# Tuning a nanobody against a DUF503 protein

The starting design is a 126-residue nanobody modelled against a DUF503 domain-containing protein from unclassified Spirochaetota. Structures and binding changes alike are computed, and none is confirmed by measurement.

Target: MIIGLLTIQIDIPHWETVKERRNLIRSIKDKIRKKFNVSVSEIVEEDHFGQKTIIAVSAVSNETDHLNSVLSNVYNLVERFHPDIIHSYSTNFIVHE

Starting design: QVQLVESGGGLVQAGGSLRLSCAASGRFFSFYNVGWFRQAQGKEREFVATIPGLSDRTYYTNSVKGRFTISRDDATNTVYLQMNSLKPEDTAIYYCAASQRYDPRRPGIPGKYDYWGQGTQVTVSS

In silico complex, binder last:
Amino acid sequence: MIIGLLTIQIDIPHWETVKERRNLIRSIKDKIRKKFNVSVSEIVEEDHFGQKTIIAVSAVSNETDHLNSVLSNVYNLVERFHPDIIHSYSTNFIVHE
Amino acid sequence: QVQLVESGGGLVQAGGSLRLSCAASGRFFSFYNVGWFRQAQGKEREFVATIPGLSDRTYYTNSVKGRFTISRDDATNTVYLQMNSLKPEDTAIYYCAASQRYDPRRPGIPGKYDYWGQGTQVTVSS
Repeated sequence: MIIGLLTIQIDIPHWETVKERRNLIRSIKDKIRKKFNVSVSEIVEEDHFGQKTIIAVSAVSNETDHLNSVLSNVYNLVERFHPDIIHSYSTNFIVHE
Repeated sequence: QVQLVESGGGLVQAGGSLRLSCAASGRFFSFYNVGWFRQAQGKEREFVATIPGLSDRTYYTNSVKGRFTISRDDATNTVYLQMNSLKPEDTAIYYCAASQRYDPRRPGIPGKYDYWGQGTQVTVSS
């Protein structure tokens, strides 16, 4: 059993209001949930540069190839619709056998 | 905790071809963003090409576009750099590098890569 975690760090333009930012993040999460069998959450982290917004996506599978396909499709959906807000992404895994 | 080993370097005449391989350890290498970098004698390490783990996009430095192709075979945990129409200016030590983090705005920054191979020498003679 493999748990895959995709974290997408979001960089929203300064001119966006708090409400517009929240609506955009909700829209992205809803699109992901509608298309994919994954868990998705917004995570707000604080560092000494300020707050950063992360969309966290997790999936479970026995197969590495299936995880790659699912998480790649999730990332490519976000990149296609909102390329201008993506700062970076990272992947992490937990193996439980 | 990925180990990277480059191979396929050597001496070749101008206009010739080489294929570099970057063999990796690790079960999850298909998710890693992999880049090729090169360093000529007395120069700074420079970006050549990148193939991300999740994104569909590859990137190349301008001087190699149309001549070099980066590809990956996740079944064998190997990333390739096919180098065609080689020029003396391509002479360098070539390094592969990998990271679980990817910055699509700046894929060619060496400091963004956590794992590095030891390099393979490519020499292009006139």

Numbering runs sequentially along each chain, not by an antibody scheme. The nanobody straddles a helix and the neighbouring strands of the target. In CDR1, F28 and F31 cover mostly hydrophobic surface, while S30 hydrogen-bonds to target N68. In CDR2, L54 sits between helix and strands, and S55 hydrogen-bonds to target E79. In CDR3, Q100 and Y102 pair backbone to backbone with target T91 and Y89.

Each mutant is built on the running best and compared with it. Edited positions always belong to the binder.

## 1. L54R/S55D/R105W

The predicted grip of the L54R/S55D/R105W variant on the target loosens sharply. No reliable pose emerges, so any explanation is inference. Arginine brings charge to leucine's largely hydrophobic site, aspartate risks repelling target E79, and tryptophan cannot keep R105's salt bridge to target D11.

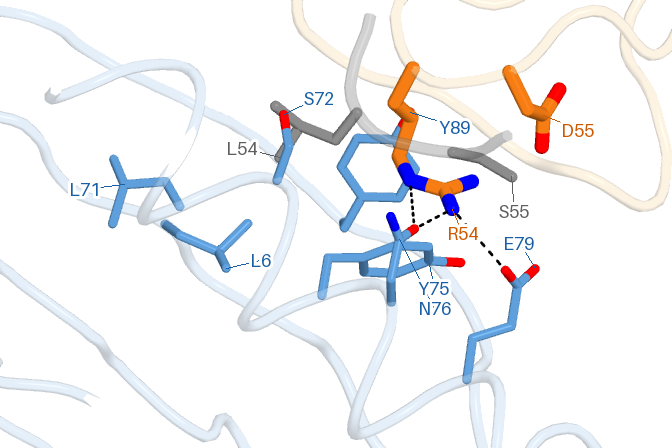
L54R/S55D near target L6, L71, Y75, E79 and Y89, with old side chains gray, new ones orange and target residues blue. Throughout, dashed lines are the polar contacts of just the one model drawn; the description keeps to bonds found in a majority of the models.

## 2. L54Y/Y102V

In the L54Y/Y102V variant, predicted recognition of the target is much poorer. Its placement is uncertain. Tyrosine may crowd the space leucine fills among target L6, L71 and Y89, while valine removes the ring that rests against Y89.

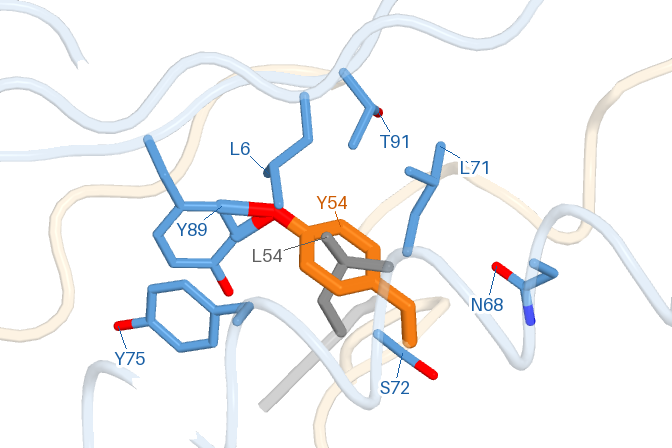
L54Y with target L6, L71, Y75 and Y89.

## 3. F28A/S55V

The F28A/S55V variant shows poorer predicted binding. F28 covers target I2, T64, F93 and V95, whereas alanine reaches only F93. Valine still touches target Y75 but has no hydroxyl to offer E79. Either loss could matter, and a new salt bridge from binder R57 to E79 apparently fails to compensate.

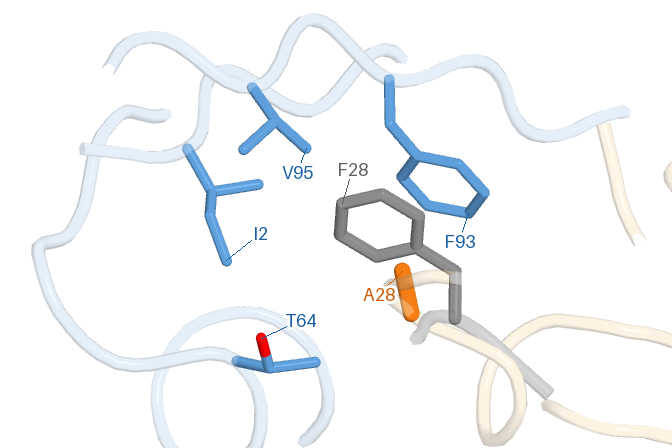
F28A with target I2, T64, F93 and V95.

## 4. S55P

S55P probably impairs binding severely. Proline gives up the hydrogen bond to target E79 and only grazes S72 and Y75. Next door, binder L54 loses its contact with target L6 and its backbone bond to N76, suggesting that the rigid ring disturbs this loop's fit.

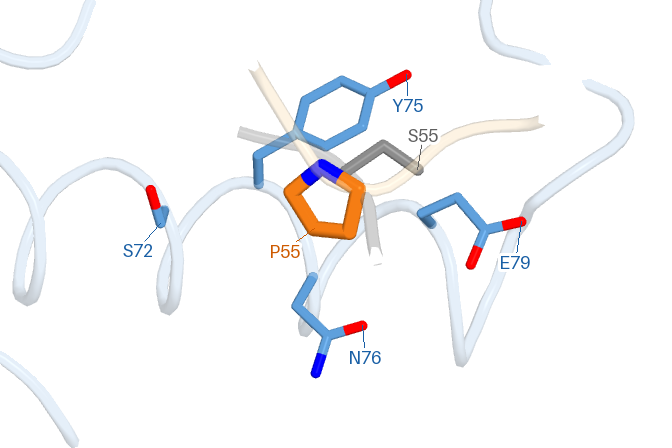
S55P with target S72, Y75, N76 and E79.

## 5. F31Y/P52R

The modelled grip of the F31Y/P52R variant loosens greatly. There is no dependable pose to inspect. Tyrosine adds a hydroxyl to a ring lying against target L67, N68, T91 and F93. Arginine replaces a compact proline that just brushes target Y89, and may not fit.

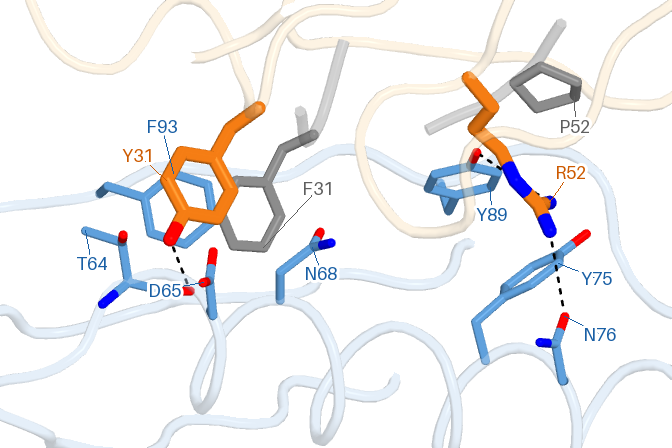
F31Y/P52R with target N68, Y75, Y89 and F93.

## 6. F28H/L54F

In the F28H/L54F variant, computed recognition is far poorer. Histidine keeps F28's partners and adds a hydrogen bond to target T64, but it is more polar. F54 loses leucine's contact with target Y75 and its backbone bonds to N76 and Y89, while binder S55 releases E79. The larger ring may displace CDR2, though neither edit is isolated.

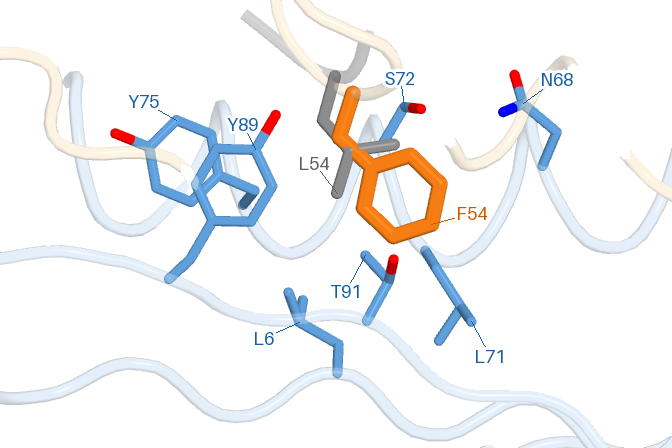
L54F with target L6, N68, L71, S72 and Y89.

## 7. F28M/G53Y/Y102Q

The F28M/G53Y/Y102Q variant shows much poorer predicted binding. The model cannot place it with confidence. Two contacting aromatic rings give way to flexible chains, and tyrosine adds bulk where glycine skims target N68, S72 and Y89. Any of these could be responsible.

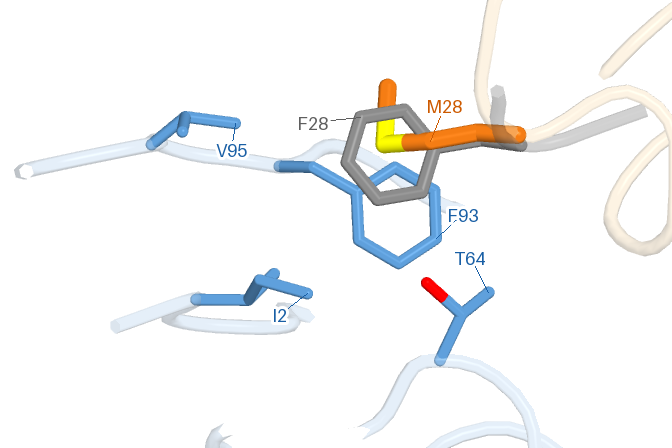
F28M with target I2, T64, F93 and V95, the variant laid onto the earlier design's pose.

## 8. F31W

F31W probably impairs binding. Tryptophan newly reaches target G4 and L71 but leaves F93, and binder L54 loses its backbone bond to N76. The site seems better shaped for phenylalanine, even though the larger ring touches more residues.

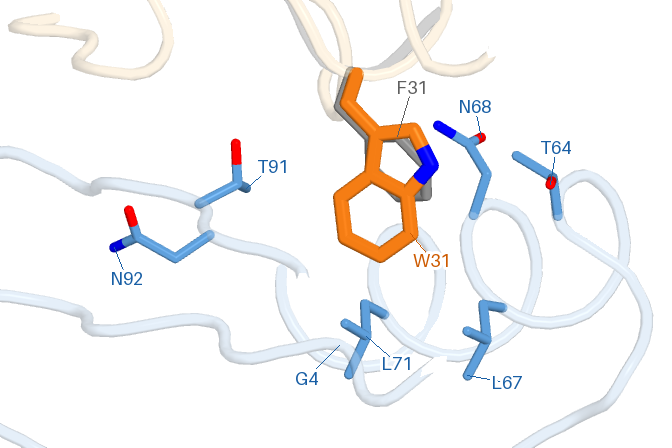
F31W with target G4, L67, N68, L71 and T91.

## 9. N33S/Y102I

The predicted grip of the N33S/Y102I variant loosens markedly. Serine keeps the hydrogen bond to target Y89, and isoleucine keeps both backbone pairing and packing with it. Binder L54 slips from target L6 and N76, but the contacts do little to explain so large a drop.

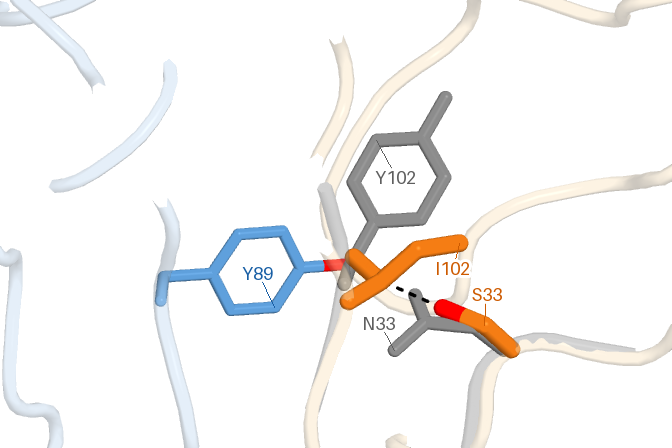
N33S/Y102I with target Y89.

## 10. S55P/D103Y/I109E

In the S55P/D103Y/I109E variant, predicted recognition is better. D103 hardly reaches target H87 and S88, whereas tyrosine lies against both, and binder R101 gains hydrogen bonds to target T7 and S88. Proline trades the E79 bond for contact with target Y89, as binder R57 forms a salt bridge to E79. Position 109 has no lasting target contact before or after.

Since S55P alone is unfavorable in the starting design, Y103's broad ring is a plausible source of the gain, though unproven. All three edits enter the running best.

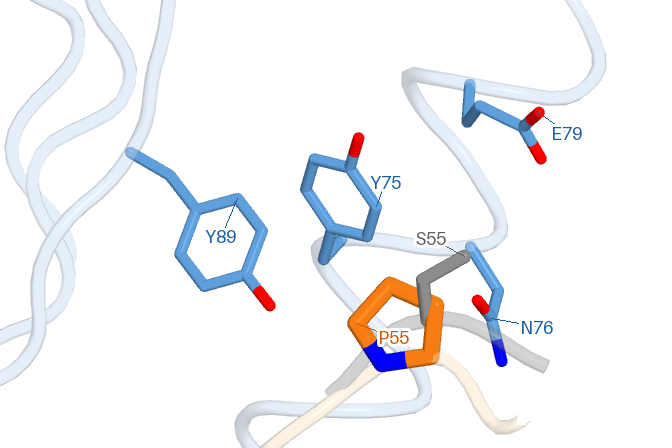
S55P with target Y75, N76, E79 and Y89.

## 11. F28A/Y103D

The F28A/Y103D variant shows far poorer computed binding. Alanine again retains only target F93. Aspartate largely withdraws from target H87 and S88, and binder R101 loses its bonds to T7 and S88. This fits a role for both rings without separating their contributions.

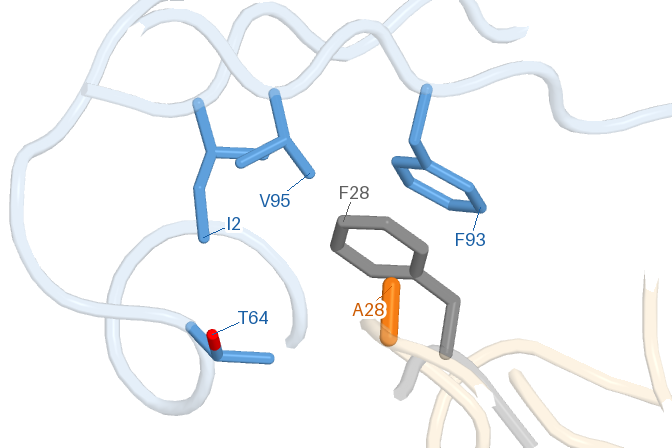
F28A with target I2, T64, F93 and V95.

## 12. Y102D

Y102D probably impairs binding. Aspartate preserves the backbone pairing and contact with target Y89, but binder L54 loses its bond to Y89, and binder R101 its bonds to T7 and S88. Tyrosine may support the neighbouring contacts in a way a small, charged side chain cannot.

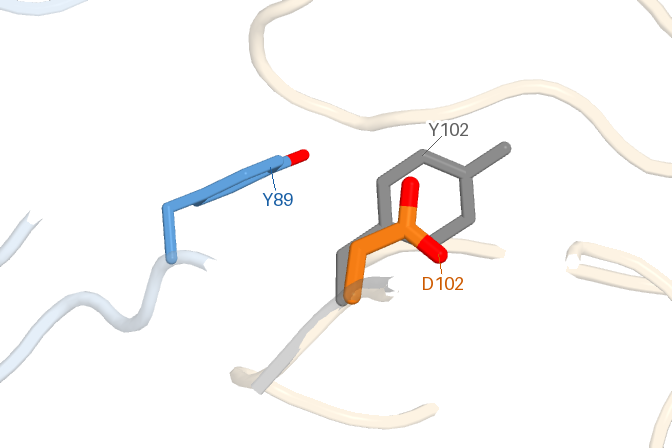
Y102D with target Y89.

## 13. G108Y

The predicted grip of the G108Y variant tightens. Neither glycine nor tyrosine touches the target steadily, so the effect appears indirect. Binder S30 and L54 recover backbone bonds to target N68 and N76, lost in mutant 10, although binder R101 leaves T7 and Y89. Replacing flexible glycine may steady CDR3. G108Y joins the running best.

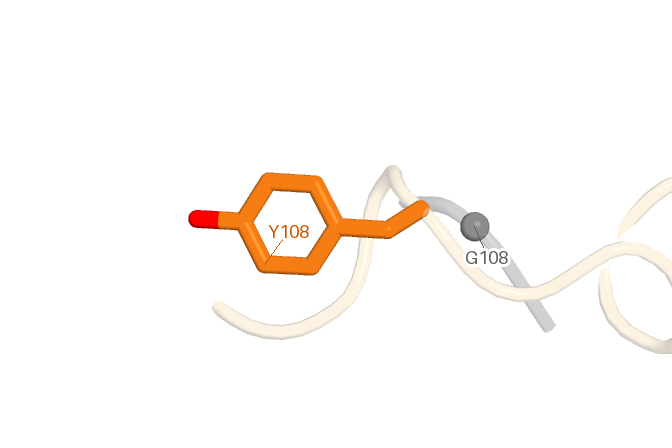
G108Y, with no target residue close enough to be drawn.

## 14. P55S/P107R

In the P55S/P107R variant, modelled recognition is better. Serine gives up proline's contact with target Y89, keeps Y75 and restores the hydrogen bond to E79. Binder D56 and R57 settle against the helix, although this brings D56 near the like-charged E79. Position 107 has no persistent target contact either way. The serine's benefit would agree with mutant 4, but arginine may also contribute. Both edits are carried forward.

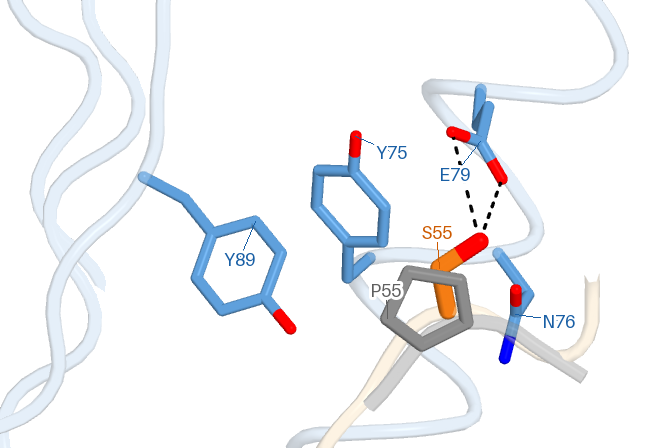
P55S with target Y75, N76, E79 and Y89.

## 15. F31S/R105Y

The F31S/R105Y variant shows poorer predicted binding. Serine keeps target T91 and F93 but no longer reaches L67 and N68, and binder S30 loses both bonds to N68. Tyrosine exchanges arginine's bonds to the backbone of target D84 and I86 for one to P83. Both ends of the interface may suffer.

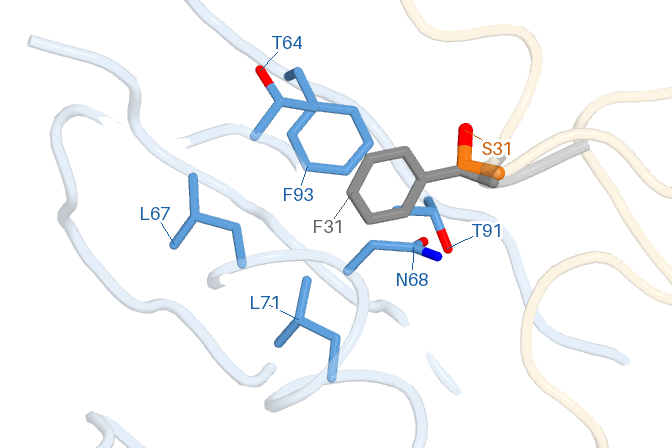
F31S with target L67, N68, T91 and F93.

## 16. F28V/S55R

F28V/S55R probably impairs binding. Valine holds target I2 and F93 but misses T64 and V95. Arginine bonds to target N76 instead of pairing with acidic E79, and it leaves Y75. Binder S30 also releases N68. Valine may be too small, arginine too long, or both.

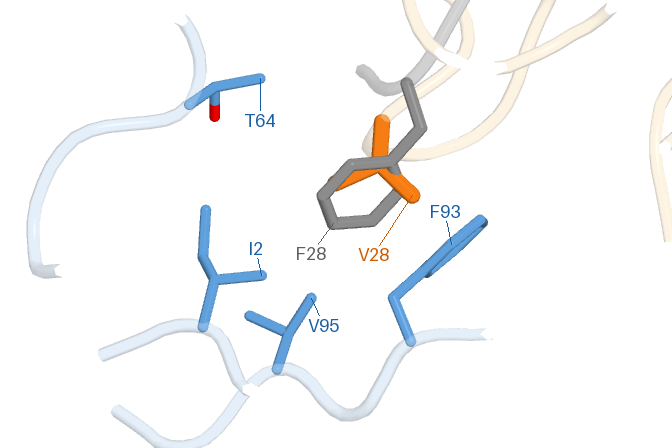
F28V with target I2, T64, F93 and V95.

## The resulting design

The overall best is mutant 14, which differs from the start by D103Y/P107R/G108Y/I109E. It is predicted to bind far better than the starting design, with a confidently modelled interface.

Final design: QVQLVESGGGLVQAGGSLRLSCAASGRFFSFYNVGWFRQAQGKEREFVATIPGLSDRTYYTNSVKGRFTISRDDATNTVYLQMNSLKPEDTAIYYCAASQRYYPRRRYEPGKYDYWGQGTQVTVSS

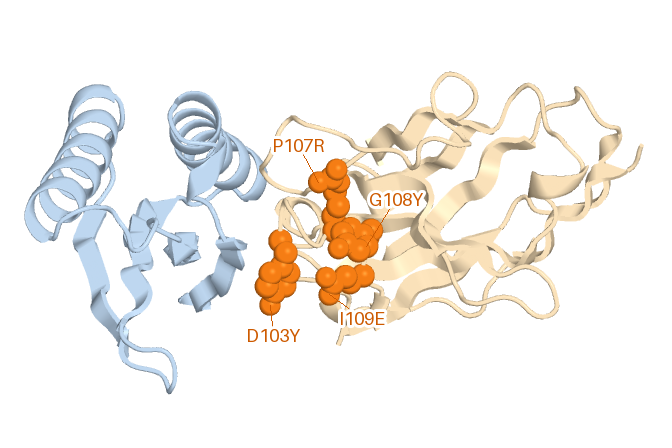
The whole final complex, with the target pale blue, the binder pale orange and side chains that differ from the start as orange spheres.

## What this target wants

The predictions favor hydrophobic side chains of well-matched size in CDR1 and CDR2. That means phenylalanine at binder 28 over target I2, F93 and V95, phenylalanine at 31 against L67 and F93, and leucine at 54 among L6, L71, Y75 and Y89. Small hydrogen-bonding serines at 30 and 55 suit the helix's N68 and E79.

Along the target's edge strand, they favor tyrosines at binder 102 and 103, with R105 reaching the backbone of target D84 and I86. Tyrosine at 108 is predicted to help without steady contact, while the individual roles of R107 and E109 remain unresolved.

The clearest edits to avoid, each tested alone, are F31W, Y102D and, in the starting context, S55P. Shrinking 28 or 31 and putting a ring or charge at 54 also look unfavorable, though that evidence comes only from combined edits.